A nanobody against a bacterial DUF4258 protein

The target was a bacterial protein containing a DUF4258 domain, with this sequence: MFDINKLNSDLWLALDNNKDFFKQELYRELCEEHILYGIQVKELARREDRDDVLFLLLDSSNRYAVVHLTWTGKEEKNSYFPATRLYSNFTDVINANNY

The starting binder was a nanobody with this sequence: QVQLQESGGGLVQAGGSLRLSCAASGNISRIYRMGWYRQAPGKERELVASILSSGYTNYADSVKGRFTISRDNAKNTVYLQMNSLKPEDTAVYYCAANKEIFEGSGGPIAMSKRYWGQGTQVTVSS

Predicted structure:
Amino acid sequence: MFDINKLNSDLWLALDNNKDFFKQELYRELCEEHILYGIQVKELARREDRDDVLFLLLDSSNRYAVVHLTWTGKEEKNSYFPATRLYSNFTDVINANNY
Amino acid sequence: QVQLQESGGGLVQAGGSLRLSCAASGNISRIYRMGWYRQAPGKERELVASILSSGYTNYADSVKGRFTISRDNAKNTVYLQMNSLKPEDTAVYYCAANKEIFEGSGGPIAMSKRYWGQGTQVTVSS
């Protein structure tokens, strides 16, 4: 389960679950062929030292995504972008992203 | 490679029903989404319905309440039940499958590779 207190506070800042700011930028960047296309997400946290945002996937998989947003404000032509790492549980997010 | 075999298209009167099937074969590991797209003459291909391996579904607004997507995971087959058909539903219907792959020089970047079927014609007469 997501717990901001288990993330390194020098790196990660919790996001307001009632706002859609990072989620809306993600949706603007997704082309139809992107791994996250058609999947609803919930924004959880962002990383201050780079443009990474942590999302929960709302597709019943209980997976997390760390997405490197490009901030182009428009659909990416190459489905590699925004670069996305998927994790099966929150412990795997911690193990890979607290450094 | 992934092979997609569509069936079930044809000619039907308005108000009628058809059921499309699409069987996936070949290297089908990590297919996480299957779906149906359609393309009418002179129009761009559009999403009709999709279903995730988890069972989560998505529909175009124009077909909600009339079309139902389902899958049989044991057979790697997806179905589109099309009820209350209208002449506007006339199109070539394409099955698509999305496979999770990992690329990139610095680690496991998750990406999608999409495969297409050959298409099946659906014609709805008034």
């Amino acid at each position: 389960m997501f717990d901001i207190n288990k993330l390194n506070s020098d790196l990660w800042l919790a996001l307001d679950n009632n706002k859609d700011f990072f989620k809306q930028e993600l949706y603007r960047e997704l082309c139809e062929e992107h791994i996250l296309y058609g999947i609803q997400v919930k924004e959880l946290a962002r990383r201050e030292d780079r443009d990474d945002v942590l999302f929960l996937l709302l597709d019943s998989s209980n997976r997390y995504a760390v997405v490197h947003l490009t901030w182009t404000g428009k659909e990416e032509k190459n489905s590699y972008f925004p670069a996305t790492r998927l994790y099966s549980n929150f412990t795997d997010v911690i193990n890979a992203n607290n450094y | 490679q992934v092979q997609l075999q569509e069936s079930g298209g044809g000619l039907v009167q308005a108000g009628g029903s058809l059921r499309l099937s699409c069987a996936a074969s070949g290297n089908i590991s990590r297919i996480y989404r299957m779906g149906w797209y359609r393309q009418a003459p002179g129009k761009e291909r559009e999403l009709v319905a999709s279903i995730l391996s988890s069972g989560y579904t998505n529909y175009a607004d124009s077909v909600k309440g009339r079309f139902t997507i389902s899958r049989d995971n044991a057979k790697n087959t997806v179905y589109l039940q099309m009820n209350s058909l209208k002449p506007e539903d006339t199109a070539v219907y394409y099955c698509a499958a999305n496979k999770e792959i990992f690329e990139g020089s610095g680690g496991p970047i998750a990406m999608s590779k999409r495969y297409w079927g050959q298409g099946t014609q659906v014609t709805v007469s008034s």

The site centered on a target loop carrying acidic Glu32 and Glu33, hydrophobic Ile35, and accessible backbone around Tyr37 and Gly38. It extended to Tyr80 and a strand containing Thr84, Arg85 and Leu86, where the binder's CDR3 lay. Residues are numbered sequentially along each chain, without antibody conventions. All structures and binding outcomes described here were computed, not measured. Each step was made on the current lead, at first the starting nanobody, and compared with it.

In the first step, glutamate in place of Arg114 in CDR3 made predicted binding far weaker. The arginine had formed salt bridges with target Glu32 and Glu33, and the variant had no reliable bound arrangement. The charge reversal probably turned attraction into repulsion, and the edit was dropped.

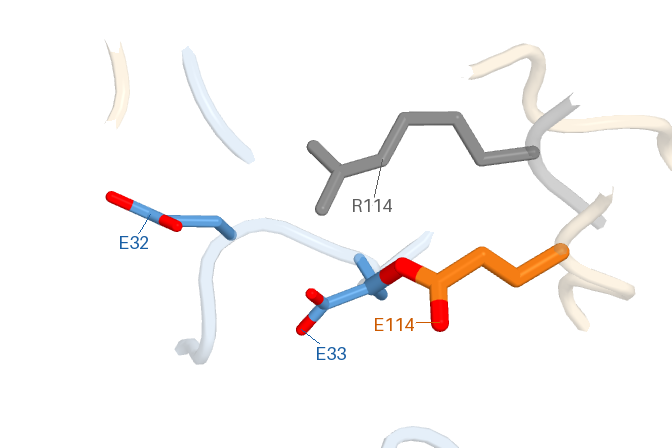
Glutamate in place of Arg114 is shown beside target Glu32 and Glu33, with the old side chain gray, the new one orange and target residues blue. Only one of the repeated predictions is pictured each time, with dashes for its possible hydrogen bonds; the description keeps to bonds found in a majority of the models.

Glycine in place of Ala110 in CDR3 was roughly neutral for predicted binding. Alanine had nestled against target Ile35 and Leu86 and shared a backbone hydrogen bond with Thr84, whereas glycine only grazed Ile35. Other CDR3 packing also lapsed, but new hydrogen bonds from binder Tyr32 and Tyr56 to the target's backbone may have compensated. Alanine stayed.

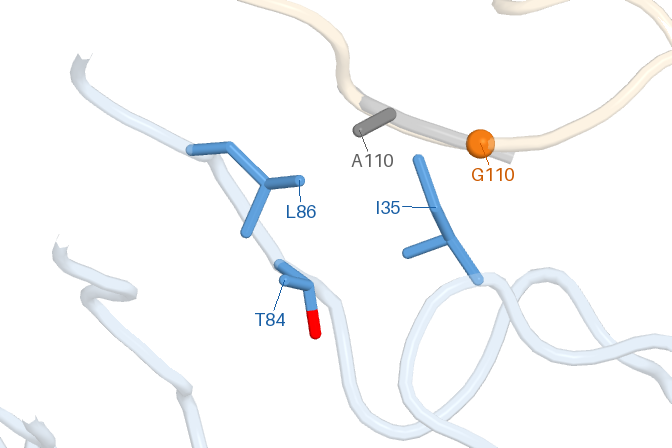
Glycine in place of Ala110 is shown with target Ile35, Thr84 and Leu86.

With tryptophan in place of Tyr32 in CDR1 and glutamate in place of Ala110, the modeled interface was plausibly far less stable. Both original residues had rested on target Ile35, and no convincing complex remained. Extra bulk or a buried charge could have disturbed this hydrophobic patch, though the two effects could not be separated. Neither edit was kept.

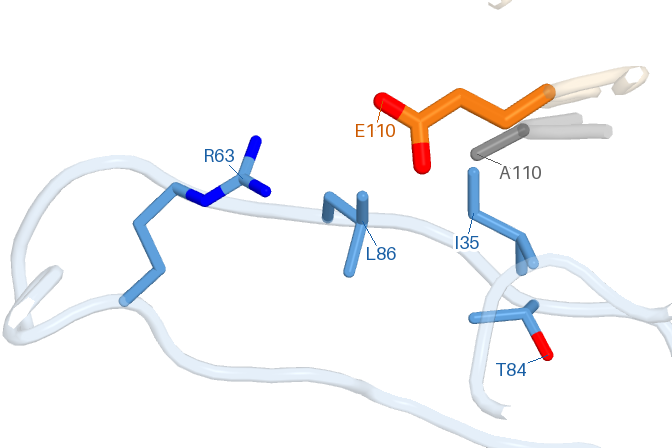
Glutamate in place of Ala110 is overlaid on the earlier complex near target Ile35, Arg63, Thr84 and Leu86.

The next step modeled alanine in place of Arg33 in CDR1 and phenylalanine in place of Leu52 in CDR2, and the pair appeared to impair binding. Arg33 had lain against target Tyr37 and hydrogen-bonded to its backbone, while Leu52 had contacted target Asp59. The variant could not be placed with confidence and was set aside. Either the lost hydrogen-bond donor or the larger ring might have been responsible.

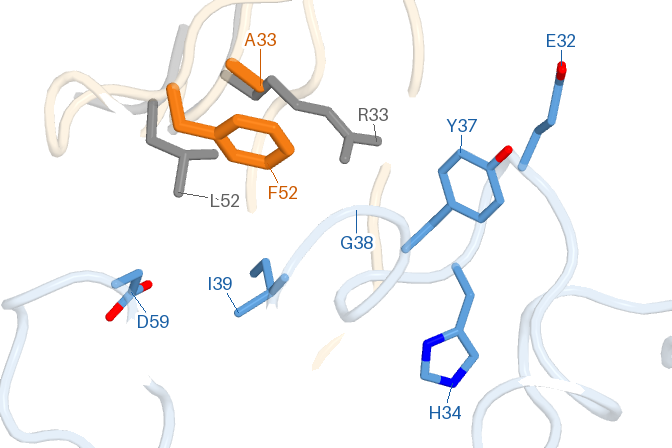
Alanine in place of Arg33 and phenylalanine in place of Leu52 are shown with target Glu32, Tyr37, Ile39 and Asp59.

Arginine in place of Leu52 made little difference to predicted binding. It exchanged the contact with target Asp59 for hydrogen bonds to the backbone of Glu32 and His34. The nanobody shifted, and its Arg33 gained a salt bridge with target Glu32 while losing the bond to Tyr37. Some CDR3 packing went too, so gains and losses apparently balanced, and the current lead stood.

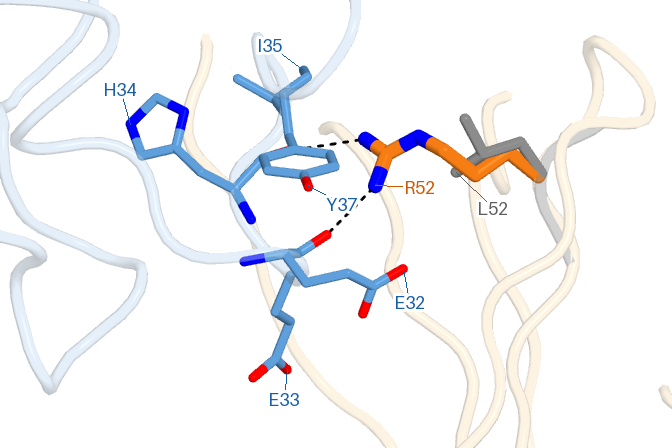
Arginine in place of Leu52 is shown near target Glu32, Glu33 and His34, with the old binder overlaid on the new arrangement.

Proline in place of Arg33, threonine in place of Glu100 and asparagine in place of Ala110 were together highly unfavorable for predicted binding. Glu100 in CDR3 had touched target Ile35 and formed a salt bridge with Arg63. The edits removed that charge and the donors of binder Arg33, and put a polar group at a hydrophobic contact. Any of these could explain why no dependable complex emerged, and all were discarded.

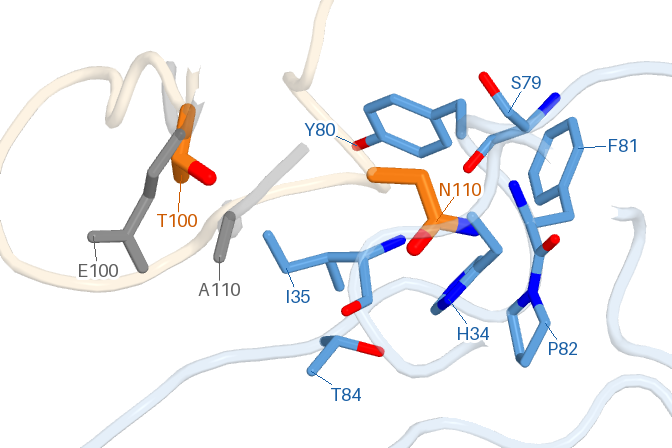
Asparagine in place of Ala110 and threonine in place of Glu100 are overlaid on the earlier complex near target Ile35, Tyr80 and Thr84.

The computed interface with isoleucine in place of Leu52 was plausibly as stable as before. Contact with target Asp59 became marginal, which suggested that this meeting of a hydrocarbon and an acidic residue had contributed little. Leucine was retained.

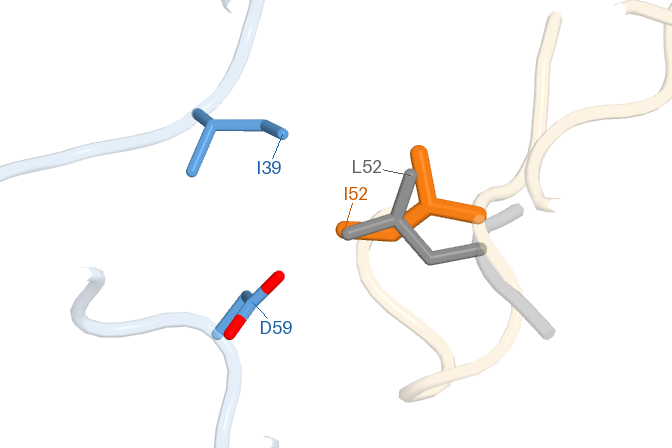
Isoleucine in place of Leu52 is shown with target Ile39 and Asp59.

Lysine in place of Ala110 was modeled next, and it appeared to impair binding severely. Alanine's fit against target Ile35, Thr84 and Leu86 gave way to an uncertain placement, and the edit was rejected. Since glycine had been tolerated, the likely difficulty was fitting a long, charged side chain into a tight, nonpolar space.

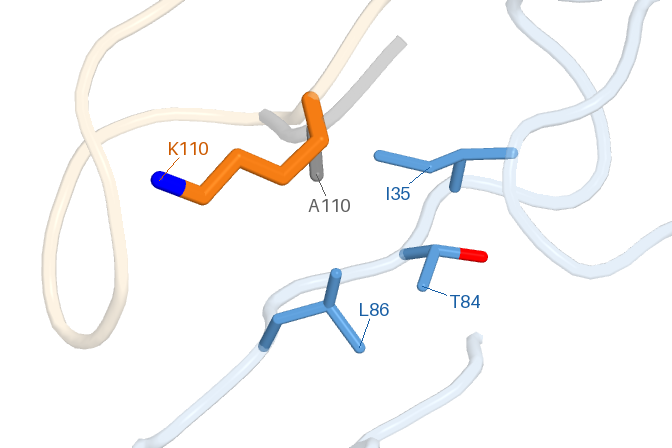
Lysine in place of Ala110 is shown with target Ile35, Thr84 and Leu86.

Serine in place of Gly106 in CDR3 made predicted binding stronger. Neither residue was in lasting contact with the target, but the backbone of neighboring Gly107 gained a hydrogen bond to target Arg85. Serine is less flexible than glycine and may have favored a loop shape suited to that bond. This variant became the current lead.

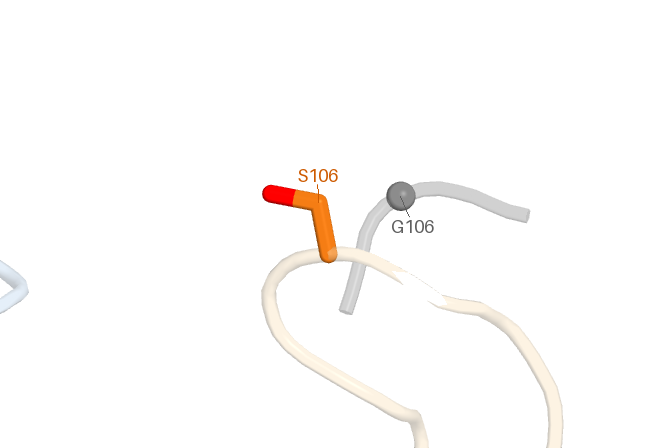
Serine in place of Gly106 is shown with the old binder overlaid on the new arrangement and no target residue near enough to draw.

Methionine in place of Arg33 was strongly unfavorable for predicted binding. In the current lead, arginine hydrogen-bonded to the backbone of target Glu32 and Tyr37, whereas methionine merely brushed Tyr37. Methionine offers length but no side-chain donors, so those bonds were probably what mattered. Arginine stayed.

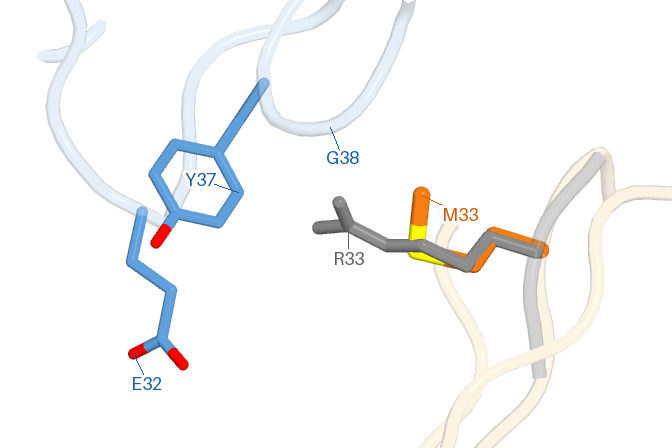
Methionine in place of Arg33 is shown with target Glu32, Tyr37 and Gly38.

With glutamate in place of Tyr56 in CDR2 and serine in place of Ala110, the modeled interface was plausibly much less stable. Position 56 went from a faint contact with target Gln40 to faint ones with Leu58 and Asp59. Serine preserved the contacts with target Thr84 and Leu86 but lost Ile35. Repulsion near Asp59 or a hydroxyl in the hydrophobic patch may have contributed, and neither edit was kept.

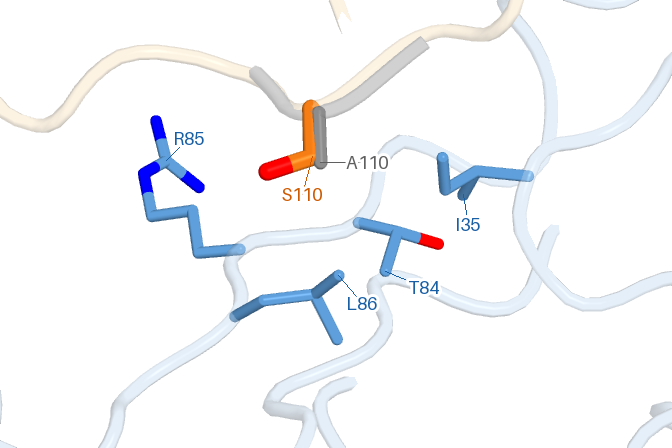
Serine in place of Ala110 is shown with target Ile35, Thr84, Arg85 and Leu86.

Phenylalanine in place of Arg33 and asparagine in place of Arg114, modeled together, appeared to impair binding greatly. Both arginines had engaged target Glu32, one through its backbone and the other also through a salt bridge. No trustworthy complex was found, probably because the acidic loop had lost these positive partners. The current lead was unchanged.

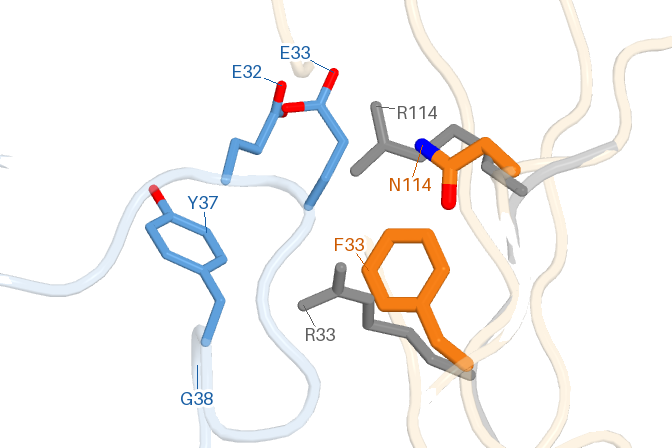
Phenylalanine in place of Arg33 and asparagine in place of Arg114 are overlaid on the earlier complex near target Glu32, Glu33 and Tyr37.

Serine in place of Arg33 with tryptophan in place of Ile109 in CDR3 made predicted binding far weaker. Ile109 had fitted among target Tyr80, Ala83 and Arg85, and the variant's position was unresolved. Tryptophan may have been too large there, or serine too short to reach the target's backbone. Both were dropped.

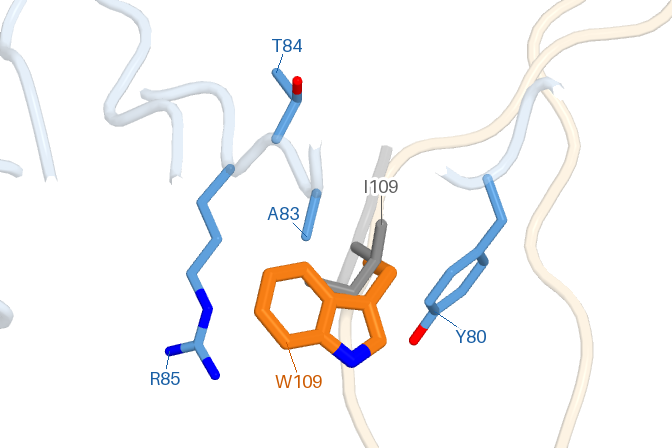
Tryptophan in place of Ile109 is shown with target Tyr80, Ala83, Thr84 and Arg85.

Isoleucine in place of Tyr32, asparagine in place of Leu52 and leucine in place of Met111 in CDR3 were jointly favorable for predicted binding. Ile32 and Leu111 maintained the packing against target Ile35 and Tyr80, respectively. Position 52, which by then rested on target Ile39, instead hydrogen-bonded to the backbone of Gly38. Binder Tyr56 also settled against Gly38, and binder Asn58 and Ser112 gained hydrogen bonds to target Tyr37 and the Glu33 backbone, although Ile109 lost touch with target Ala83. The wider polar network may explain the gain, but no single edit could be credited. All three passed into the current lead.

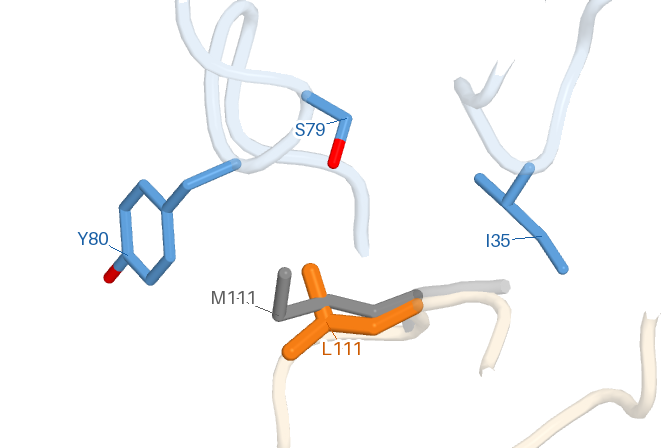
Leucine in place of Met111 is shown with target Ile35, Ser79 and Tyr80.

With tryptophan in place of Tyr56 and arginine in place of Gly107 in CDR3, the computed interface was plausibly more stable. The larger ring covered target Tyr37 as well as Gly38. Arg107 kept the backbone hydrogen bond to target Arg85, lay against that residue and added a hydrogen bond to Asn97. These gains together apparently outweighed its nearness to the like charges of target Arg50 and Arg85. Both edits were carried forward.

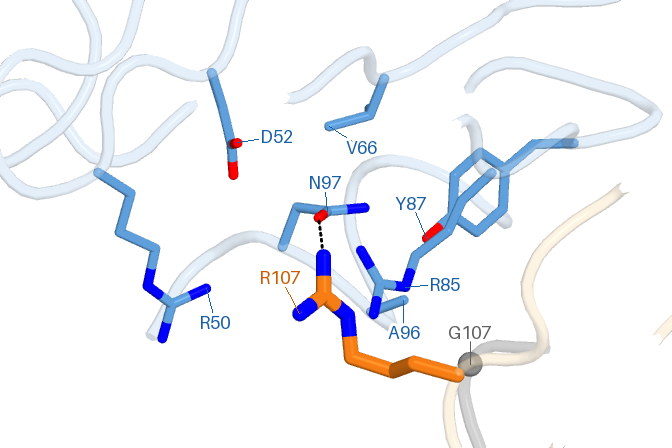
Arginine in place of Gly107 is shown with target Arg50, Asp52, Arg85 and Asn97.

When asparagine was modeled in place of Ser54 in CDR2, it appeared to impair binding. Both residues only skimmed target Asp59, so the local contact did not explain the result. The effect may have been indirect, since binder Trp56 lost its packing against target Tyr37 and binder Ser112 its bond to Glu33. Serine remained.

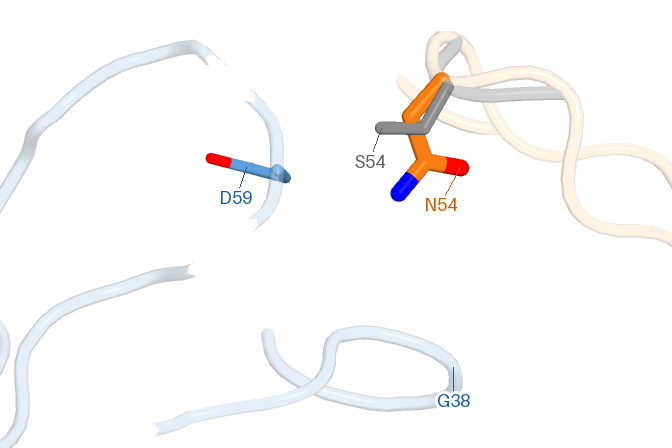
Asparagine in place of Ser54 is shown with target Gly38 and Asp59.

Aspartate in place of Arg33, arginine in place of Pro108 in CDR3 and lysine in place of Ile109 made predicted binding much weaker. Arg33 had been bonded to the backbone of target Glu32, His34 and Tyr37. Pro108 had lightly touched target Thr84 and Arg85, and Ile109 had leaned on Tyr80 and Arg85. The variant gave no credible complex and was discarded, with an acid facing the acidic loop and positive charges near Arg85 as possible causes.

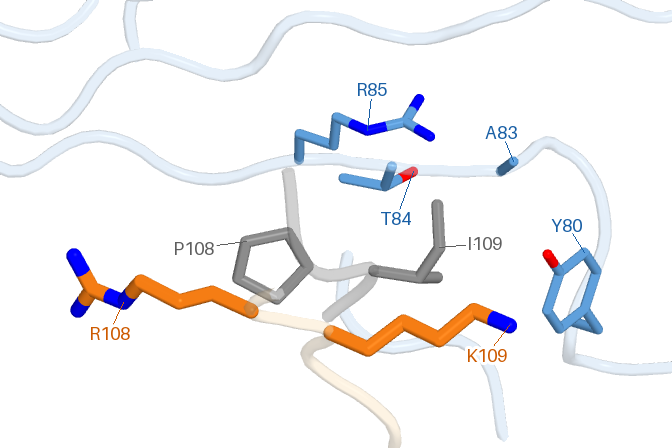
Arginine in place of Pro108 and lysine in place of Ile109 are overlaid on the earlier complex near target Tyr80, Thr84 and Arg85.

Aspartate in place of Ser54, glutamine in place of Leu111 and asparagine in place of Arg114 were together very unfavorable for predicted binding. The edits put an acid near target Asp59, a polar group against Tyr80, and a neutral residue where salt bridges had held Glu32 and Glu33. Each could have helped leave the binder without a well-defined position, and none was kept.

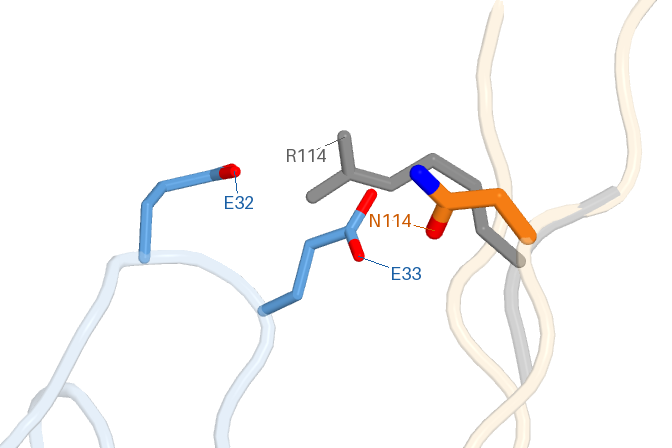
Asparagine in place of Arg114 is overlaid on the earlier complex beside target Glu32 and Glu33.

With arginine in place of Trp56 and glycine in place of Arg107, the modeled interface was plausibly far less stable. Arg56 touched target Gly38 and Gln40 but no longer covered Tyr37. Gly107 retained the backbone bond to target Arg85 while giving up the packing there and the bond to Asn97. Either loss may have mattered, and the current lead stood.

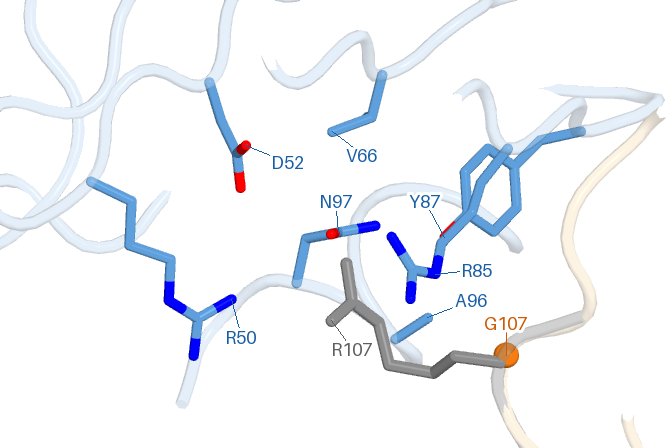
Glycine in place of Arg107 is shown with target Arg50, Asp52, Arg85 and Asn97.

The best design thus differed from the start by Ile32, Asn52, Trp56, Ser106, Arg107 and Leu111, and it was predicted to bind far better, with a confidently modeled interface. Its sequence was: QVQLQESGGGLVQAGGSLRLSCAASGNISRIIRMGWYRQAPGKERELVASINSSGWTNYADSVKGRFTISRDNAKNTVYLQMNSLKPEDTAVYYCAANKEIFEGSSRPIALSKRYWGQGTQVTVSS

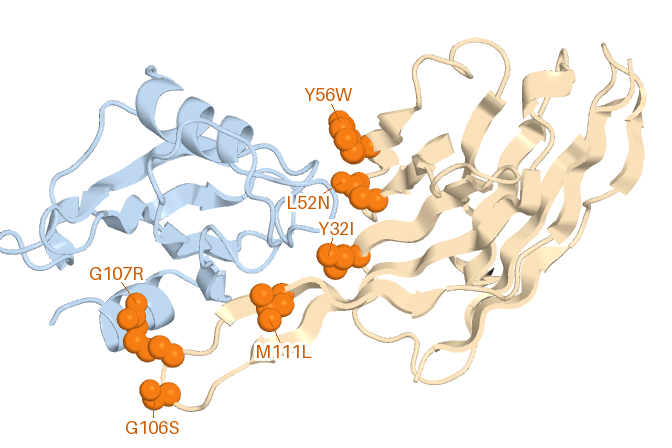
The final complex is shown with the target pale blue, the binder pale orange and the side chains that differ from the start as orange spheres.

Overall, the predictions favored a binder that met the target's acidic loop with arginines, Arg33 for backbone hydrogen bonds and Arg114 for salt bridges. They favored a very small residue at binder position 110, against target Ile35 and Leu86, and serine over glycine at 106. On the less direct evidence of combined edits, they favored aliphatic side chains at binder positions 32, 109 and 111 around target Ile35 and Tyr80, and an acid at 100 opposite target Arg63. The same kind of evidence supported a hydrogen-bonding amide at the otherwise tolerant position 52, a broad aromatic ring at 56 and arginine at 107. The predictions argued against replacing Arg33 or Arg114, putting a long or charged side chain at 110, or using asparagine at 54, and more tentatively against added bulk or charge at 109.